Antibody Fv designs against a Brevundimonas RICIN domain-containing protein

Target, a RICIN domain-containing protein from Brevundimonas: MIRAILPSLLLAALATPSSAQEMGSHERGFYGGDYQIISRMNDLCLNVSGGRIHEGAVLITWDCVGTDNERFRAERVGPDGDMRLTIAGRDGLFCVDTPWQQGQQLRLARCQSGSPAQTWRFTGREPFAIRGAYGFCINIEGQRQTRGTRVIAWRCSDEPNEAWTFNPVR

Starting Fv, heavy chain (HC) then light chain (LC), each numbered sequentially: VH: EVQLVESGGGLIQPGGSLRLSCAASGLENNLPAMHWVRQAPGKGLEWVSVLSALGKTYYADSVKGRFTISRNNSKNTLYLQMNSLRAEDTAIYYCARPTGHGGLSWGQGTLVTVSS VL: DIQMTQSPSSVSASVGDRVTITCRASQGINDLLAWYQQKPGKAPQLLIYAASNLQSGVPPRFSGSGSGTDFTLTITSLQPEDFASYYCQQDYSVSTITFGGGTKVEIK

Predicted starting complex, target first:
Amino acid sequence: MIRAILPSLLLAALATPSSAQEMGSHERGFYGGDYQIISRMNDLCLNVSGGRIHEGAVLITWDCVGTDNERFRAERVGPDGDMRLTIAGRDGLFCVDTPWQQGQQLRLARCQSGSPAQTWRFTGREPFAIRGAYGFCINIEGQRQTRGTRVIAWRCSDEPNEAWTFNPVR
Amino acid sequence: EVQLVESGGGLIQPGGSLRLSCAASGLENNLPAMHWVRQAPGKGLEWVSVLSALGKTYYADSVKGRFTISRNNSKNTLYLQMNSLRAEDTAIYYCARPTGHGGLSWGQGTLVTVSS
Amino acid sequence: DIQMTQSPSSVSASVGDRVTITCRASQGINDLLAWYQQKPGKAPQLLIYAASNLQSGVPPRFSGSGSGTDFTLTITSLQPEDFASYYCQQDYSVSTITFGGGTKVEIK
């Protein structure tokens, strides 16, 4: 819709420092380091299953223990607040990648610039929904309270199993 | 490497109170789940309590209302406040944390004796 | 809570014997079961995780098997240092963990 330009121009012309600084509440939770991504529902960490960080590795929930397979970086990848979720392996940098089919497990893939499947948007306040391509959110299958549960791509439902907290580490 | 060291055990009369500490090293800025597990003399292992990564607390029925688990994150220290102690609370108390692959990693334990 | 039934409660055995300890869960727990060895006056030590994986430093005479509800720890040639108590633990629930009643392995 282009017809609202005149009202937007007036707001922009009168922008205060506070409105220019309203970049979303999630900016406060992101440092230049690694994070544990913790489910608000069950207090488990987003985890790369099997401990090895490689192409095609699947994501689960597991206890937060400080190992490399639960340490993610959230990086801006565009002007509109788009993010990627990266994790370093021995042989390169990997990104959290969403399948296009609902209910399929999230996987790592080598990071690719401009990939819609590796582009995420966090909702305005913690605990965040982490919204990706195809209308999917990062979701704990079945809302389970158990270790090793699959983390899947699911149509965003605003349910507790899609609510995540970022804890900075080292 | 992560190390867990319990302290604060001792001899106490029934009805008394005691606070146990578990110093954790190697967990700086992490939010691990932390457990207390006890073992009465000559008996098996009994789970007591957990403090989850985001601060949820759970207790065994035998200690609910009497024991409180807590953590000071700046000191990397887990606590167990034990009130209204009974003779059946006599045990070695261990702190423990989940490993990244399954099972628990344990401290060495601290003895609590509740006796008249 | 998930009840863990461990048997036998004790076994008397000679060096070189095969010892089998069983653990049954009151519901399915996948392979999320741990075994611990505990020597007198010491903390439990992780022996096996996820039903069948040996913890680093554990001798290969120890093995674990099972999934779902029925699990087994086997010592294929008992050594003097294996005389200890053994416990299973369900690792399935995040809020409550439970242990088997223990098995004391004694030398004859």
């Amino acid at each position: 819709m282009i017809r609202a330009i005149l009202p937007s121009l007036l707001l922009a012309a009168l922008a205060t420092p506070s409105s220019a600084q309203e970049m979303g509440s999630h900016e406060r939770g992101f440092y230049g380091g690694d994070y544990q991504i913790i489910s608000r529902m069950n207090d488990l960490c987003l985890n790369v299953s099997g401990g090895r960080i490689h192409e095609g590795a699947v994501l689960i929930t597991w206890d937060c223990v400080g190992t490399d397979n639960e340490r993610f970086r959230a990086e801006r990848v565009g002007p509109d607040g788009d993010m990627r979720l990266t994790i370093a392996g021995r042989d390169g940098l990997f990104c959290v990648d969403t399948p296009w089919q609902q209910g399929q497990q999230l996987r790592l893939a080598r990071c690719q610039s401009g990939s819609p499947a590796q582009t995420w948007r966090f909702t305005g306040r913690e605990p965040f929904a982490i919204r990706g391509a195809y209308g999917f959110c990062i979701n704990i299958e079945g809302q389970r309270q158990t270790r090793g549960t699959r983390v899947i791509a699911w149509r965003c439902s605003d349910e507790p199993n899609e609510a995540w907290t970022f804890n900075p580490v080292r | 490497e992560v190390q867990l060291v319990e302290s604060g055990g001792g001899l106490i009369q029934p009805g008394g109170s005691l606070r146990l500490s578990c110093a954790a090293s190697g967990l700086e800025n992490n939010l691990p789940a932390m457990h207390w597990v006890r073992q009465a003399p000559g008996k098996g292992l009994e789970w007591v309590s957990v403090l989850s990564a985001l601060g949820k607390t759970y207790y065994a029925d035998s200690v609910k209302g009497r024991f409180t688990i807590s953590r000071n994150n700046s000191k990397n220290t887990l606590y167990l406040q034990m009130n209204s102690l009974r003779a059946e609370d006599t045990a070695i108390y261990y702190c423990a944390r989940p490993t990244g692959h399954g099972g628990l990693s344990w401290g060495q334990g601290t003895l609590v004796t509740v006796s008249s | 809570d998930i009840q863990m039934t461990q048997s036998p409660s004790s076994v008397s055995a000679s060096v070189g014997d095969r010892v089998t300890i069983t653990c049954r869960a009151s519901q399915g727990i996948n392979d999320l079961l741990a075994w611990y060895q505990q020597k007198p006056g010491k903390a439990p030590q992780l022996l096996i995780y996820a039903a069948s994986n040996l913890q680093s430093g554990v001798p290969p005479r120890f093995s674990g098997s099972g999934s779902g509800t029925d699990f087994t720890l086997t010592i294929t040639s008992l050594q003097p240092e294996d005389f200890a108590s053994y416990y299973c633990q369900q690792d399935y629930s995040v809020s409550t963990i439970t242990f088997g009643g223990g098995t004391k392995v004694e030398i004859k």

The complexes described here are computer models, and every binding outcome is predicted from them rather than measured.

Candidate 1. For the HC P98K variant, the predicted strength of binding shrinks sharply. In the starting design, our first template, HC Pro98 sits in CDR-H3 and rests against target Asp63. Lysine might seem a natural partner for an aspartate, but the variant cannot be placed on the target with confidence. Possibly the loop depends on the rigidity of proline, or has no room for a long chain. The template is unchanged.

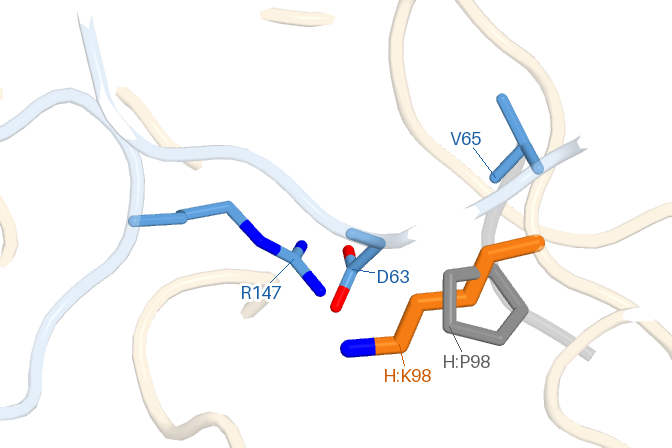
HC P98K near target Asp63, Val65 and Arg147, with the old side chain in gray, the new one in orange and target residues in blue. The close-ups each come from a single predicted structure, whose polar contacts are dashed; the text counts only contacts that most of the models share.

Candidate 2. For the HC L54S/LC V94P variant, predicted affinity falls far below that of the template. HC Leu54, in CDR-H2, lies against target Ile38, Arg40 and Asp43, and its backbone hydrogen-bonds to Asp43. LC Val94, in CDR-L3, touches target Leu44, Gln145, Thr146 and Arg147. The variant has no reliable modelled position. Serine removes nonpolar surface, while proline restricts the backbone and removes its NH, so either swap could be responsible. Neither is kept.

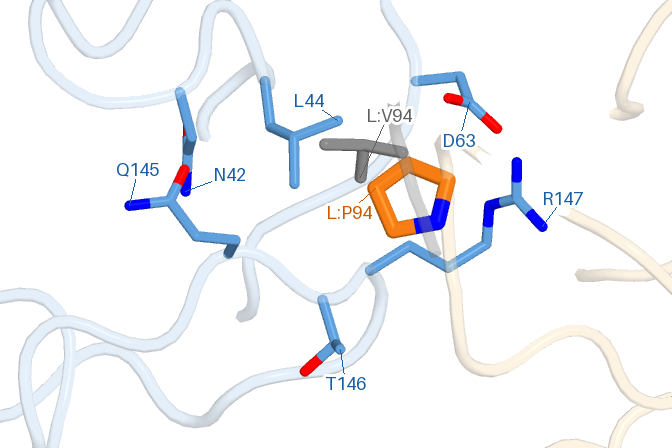
LC V94P with target Leu44, Gln145, Thr146 and Arg147 among the residues shown.

Candidate 3. Owing to HC K56M, the modelled complex weakens greatly. HC Lys56, in CDR-H2, lies against target Asp43, forms a salt bridge with it and hydrogen-bonds to the backbone of target Arg40 and Met41. Methionine has a similar reach but no charge and no side-chain donor, and the model finds no convincing way to seat the variant. This suggests that the charged tip matters more than the chain carrying it. Lysine stays.

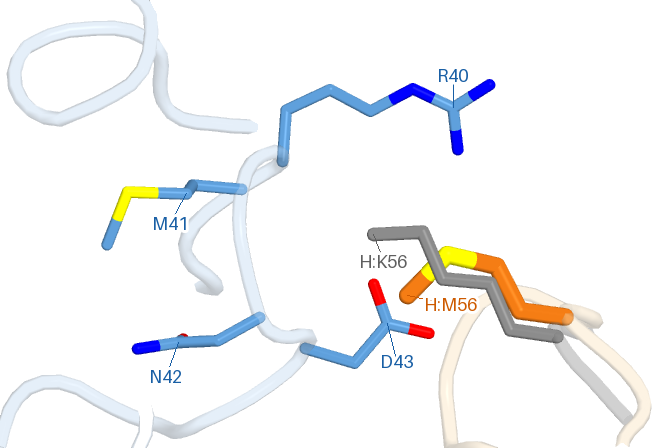
HC K56M beside target Arg40, Met41, Asn42 and Asp43.

Candidate 4. HC N30V is predicted to be an affinity-enhancing change. HC Asn30, in CDR-H1, only grazes target Gln36, Val65, Gly66, Asn167 and Val169. Valine settles against Val65 and Gly66. A compact nonpolar group probably suits this patch better than an amide, which is costly to take out of water unless it finds hydrogen-bond partners. This candidate becomes the template.

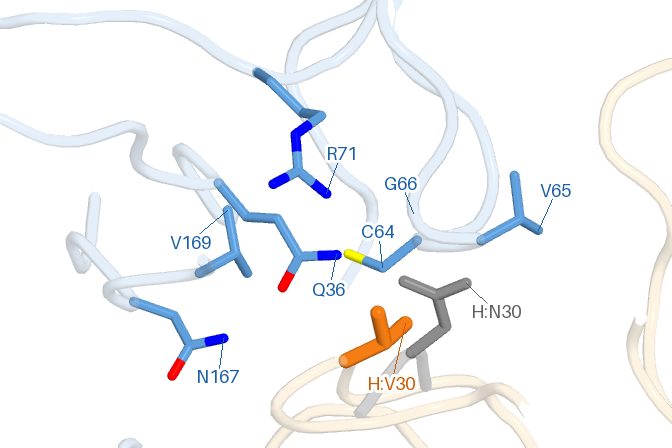
HC N30V with target Val65, Gly66 and neighboring residues.

Candidate 5. The HC K56R variant is expected to bind about as strongly as the template. Arginine preserves both the salt bridge to target Asp43 and the hydrogen bond to the target Arg40 backbone. It packs less against Asp43 and brings its positive charge close to that of Arg40, with no evident net cost. Set beside methionine, this supports the need for a positively charged donor here. With nothing gained, the template keeps lysine.

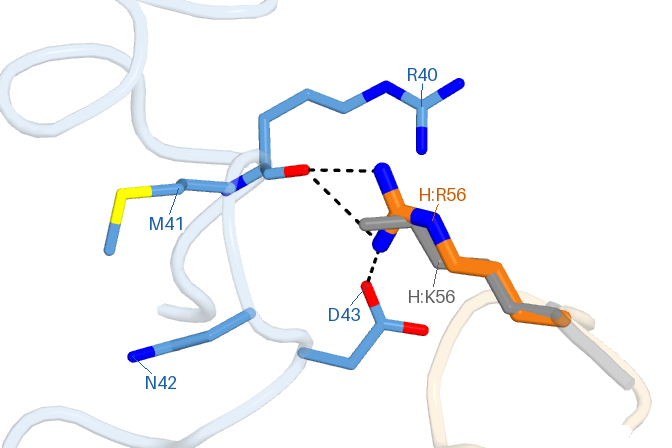
HC K56R beside target Arg40, Met41, Asn42 and Asp43.

Candidate 6. For the LC S93V variant, the predicted strength of binding persists roughly unchanged. LC Ser93, in CDR-L3, hydrogen-bonds to target Arg147 through its backbone, and valine does the same. Neighboring LC Val94 gains a backbone-to-backbone bond with target Gln145, without a clear benefit. Because position 93 makes its contact through the main chain, the serine hydroxyl seems dispensable. The swap is not carried forward.

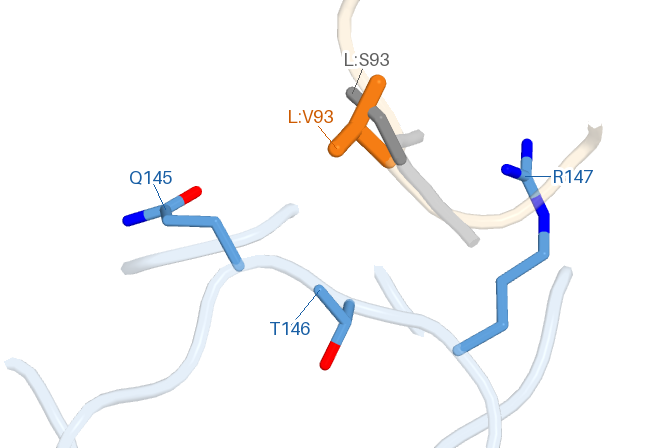
LC S93V alongside target Gln145, Thr146 and Arg147.

Candidate 7. For the HC L54F variant, computed affinity falls steeply relative to the template. Phenylalanine retains leucine's contacts with target Ile38 and Asp43, including the backbone hydrogen bond, but trades target Arg40 for Thr165. Two positions along, HC Lys56 loses its salt bridge to Asp43. The broad ring probably shifts CDR-H2 enough to disturb that pairing, so extra nonpolar surface comes at the expense of a more valuable contact. Leucine stays.

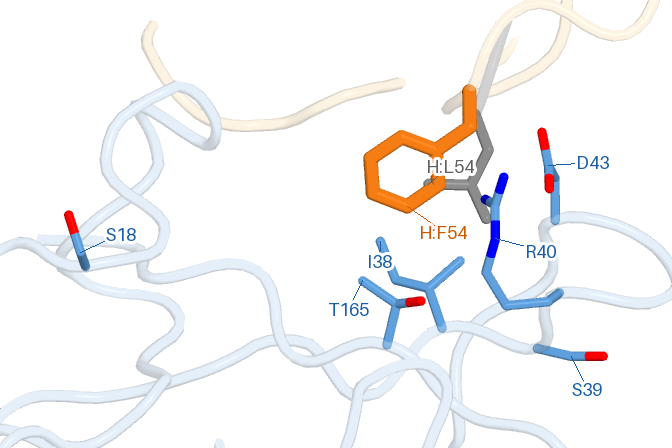
HC L54F with target Ile38, Arg40, Asp43 and Thr165 among the residues shown.

Candidate 8. Owing to HC A53L, the predicted complex weakens severely. HC Ala53, in CDR-H2, is tucked against target Asp43, whereas leucine reaches target Ile38 and Cys64 instead. The losses spread across two loops: HC Asn29 gives up its backbone hydrogen bond to target Asn167, HC Leu31 comes away from Asn167, and HC Leu54 leaves target Arg40. The larger side chain appears to act as a wedge, displacing its neighbors. Alanine is retained.

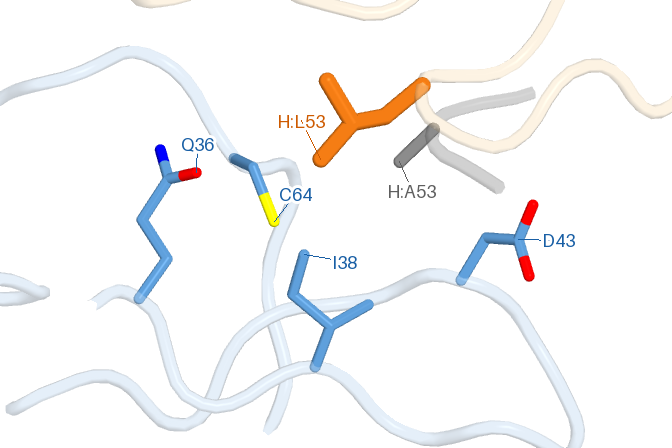
HC A53L among target Gln36, Ile38, Asp43 and Cys64.

Candidate 9. HC L54E/LC Y92S is predicted to be a strongly affinity-reducing change. In the template, HC Leu54 covers target Ile38, Arg40 and Asp43, and LC Tyr92, in CDR-L3, leans on target Thr146. No dependable binding arrangement emerges for the variant. Glutamate could pair with Arg40, but it would also put negative charge beside Asp43 and nonpolar Ile38, while serine offers Thr146 much less surface. The two effects cannot be separated, and both swaps are dropped.

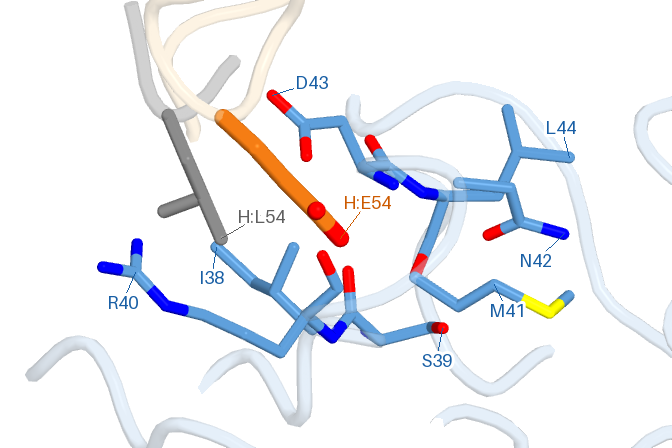
HC L54E, with the variant laid onto the earlier design's pose, near target Ile38, Arg40 and Asp43.

Candidate 10. The HC K56L/LC V94I variant is expected to bind less strongly than the template. HC Leu56 still touches target Asp43 but cannot make lysine's salt bridge or its hydrogen bond to the target Arg40 backbone. LC Ile94 keeps all of valine's contacts and adds target Asn42. The missing charge is the likelier cause, given candidate 3. Isoleucine may soften the loss, but it is not tested alone. The template stands.

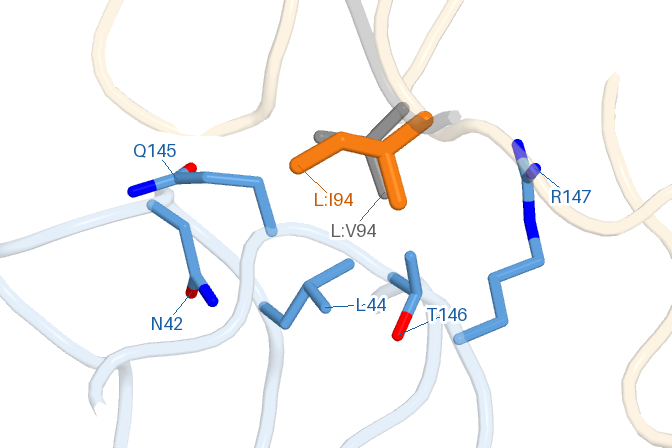
LC V94I with target Asn42, Leu44, Gln145, Thr146 and Arg147.

Candidate 11. For the HC A53H variant, the modelled strength of binding shrinks drastically. The methyl group of HC Ala53, which meets target Asp43, gives way to an imidazole ring, and the placement of the Fv becomes uncertain. Histidine could in principle hydrogen-bond to the aspartate. However, a polar ring and nonpolar leucine both fare badly here, which points to size as the common problem. Alanine stays.

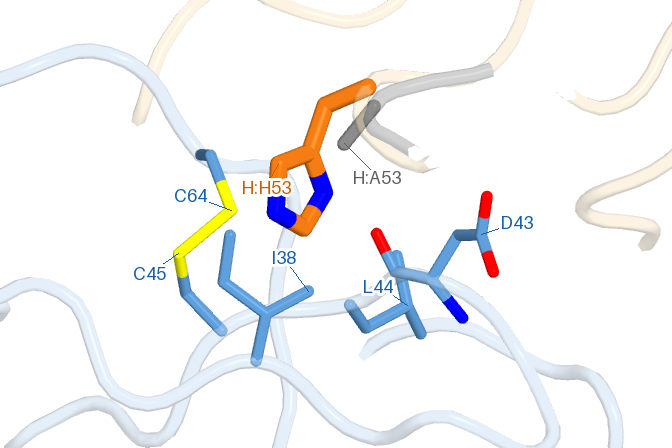
HC A53H, with the variant laid onto the earlier design's pose, near target Ile38, Asp43 and Cys64.

Candidate 12. For the HC G100A/LC Y92L variant, predicted affinity rises above that of the template. HC Ala100, in CDR-H3, preserves glycine's backbone hydrogen bond to target Trp62. LC Leu92 rests on target Thr146 as tyrosine did and adds a backbone-to-backbone bond with target Arg147. Elsewhere, HC Leu54 reaches target Thr165, and LC Val94 gains a backbone bond with target Gln145 while slipping off Arg147. Alanine may steady its loop, and leucine may let CDR-L3 sit closer, but neither can be credited alone. Both enter the template.

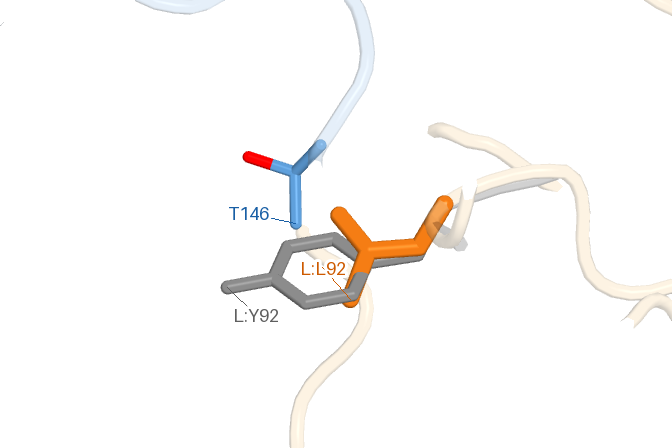
LC Y92L next to target Thr146.

Candidate 13. Owing to HC P32S, the modelled complex strengthens. HC Pro32, in CDR-H1, hardly reaches target Cys64, whereas serine hydrogen-bonds to the Cys64 backbone. Around it, HC Leu31 gains a backbone bond to target Gln36 and contact with target Ile38, and HC Ala53 moves from target Asp43 to Cys64. Two backbone bonds disappear, from HC Thr99 to target Trp62 and from LC Val94 to target Gln145. The new hydroxyl and a less constrained CDR-H1 plausibly outweigh those losses. This candidate is the new template.

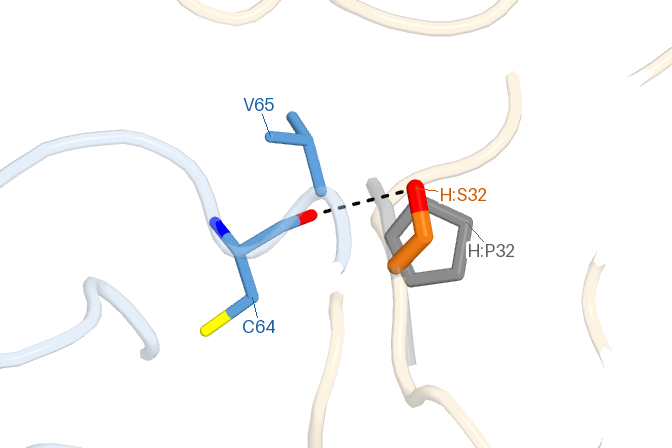
HC P32S beside target Cys64 and Val65.

Candidate 14. HC L31Y is computed to be an affinity-reducing change. Like leucine, tyrosine at this CDR-H1 position lies against target Ile38 and Asn167 and hydrogen-bonds through its backbone to target Gln36. The contacts therefore do not explain the decline, although a rigid ring may fit less comfortably than a branched chain. The template keeps leucine.

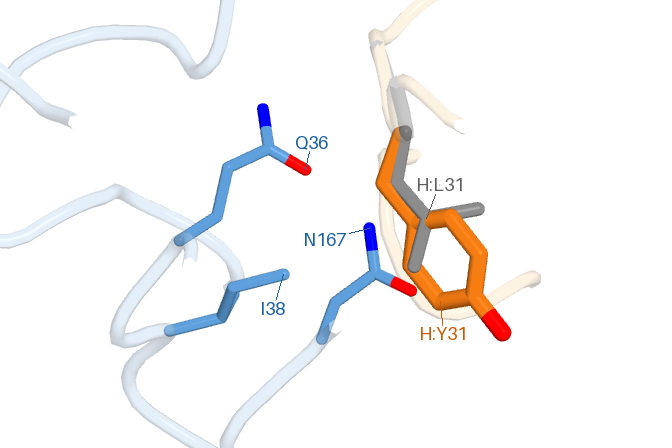
HC L31Y with target Gln36, Ile38 and Asn167.

Candidate 15. The HC A100P variant is predicted to bind about as strongly as the template. HC Ala100 now touches target Thr67 as well as making its backbone bond to target Trp62. Proline keeps both interactions and adds contact with target Val65. The loop apparently accommodates the ring, but the added surface brings no clear advantage, and alanine is retained.

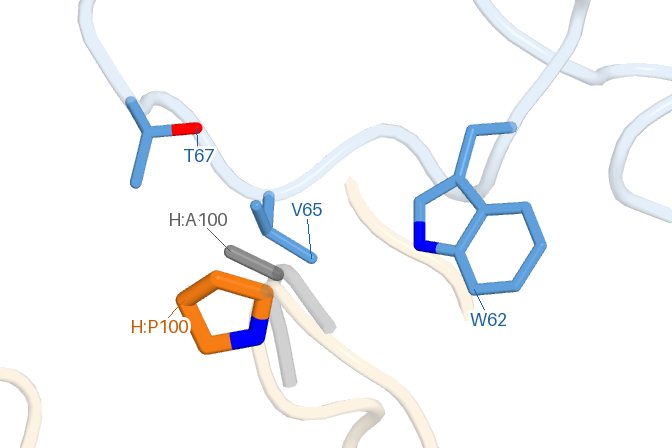
HC A100P with target Trp62, Val65 and Thr67.

The best design overall is candidate 13, which carries HC N30V/P32S/G100A and LC Y92L. It has a confidently modelled interface and is predicted to bind far more strongly than the starting Fv.

Final sequence: VH: EVQLVESGGGLIQPGGSLRLSCAASGLENVLSAMHWVRQAPGKGLEWVSVLSALGKTYYADSVKGRFTISRNNSKNTLYLQMNSLRAEDTAIYYCARPTAHGGLSWGQGTLVTVSS VL: DIQMTQSPSSVSASVGDRVTITCRASQGINDLLAWYQQKPGKAPQLLIYAASNLQSGVPPRFSGSGSGTDFTLTITSLQPEDFASYYCQQDLSVSTITFGGGTKVEIK

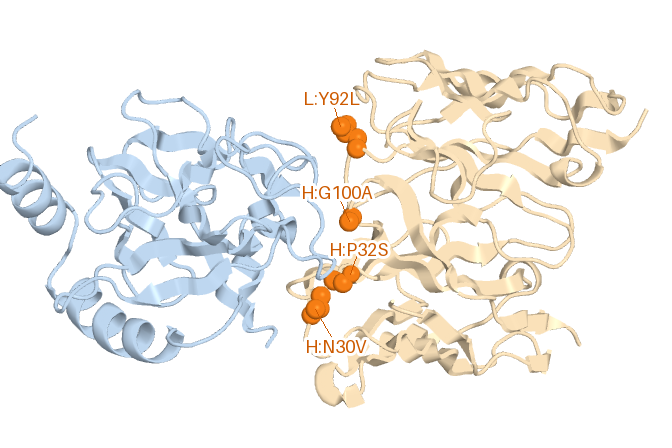
The whole final complex, with the target in pale blue, the binder in pale orange and the side chains that differ from the start as orange spheres.

For this target, the predictions favor a close-fitting CDR-H2 around target Asp43. HC Ser52 hydrogen-bonds to that aspartate, and HC position 56 does best with a positive charge, either lysine or arginine. HC position 53 prefers small alanine, and HC position 54 prefers leucine against target Ile38 and Arg40. In CDR-H1, the models favor compact, nonpolar HC Val30 on target Val65 and Gly66, aliphatic HC Leu31 on target Ile38 and Asn167, and a small hydrogen-bond donor, HC Ser32, facing the target Cys64 backbone.

In CDR-H3, HC Arg97 bonds to the target Val65 backbone, HC Pro98 is best left against target Asp63, and HC position 100 accepts alanine or proline while its backbone holds target Trp62. The light chain gathers around target Arg147, with LC Leu32 packing against it, LC Asp91 supplying a salt bridge and LC Leu92 a backbone bond. LC Val94 covers target Leu44, and LC position 93 tolerates serine or valine.

The predictions argue against bulk at HC position 53, aromatic replacements at HC positions 31 and 54, a neutral side chain at HC position 56 and lysine at HC position 98. Serine or glutamate at HC position 54, proline at LC position 94 and serine at LC position 92 are also suspect, though each is seen only alongside another swap.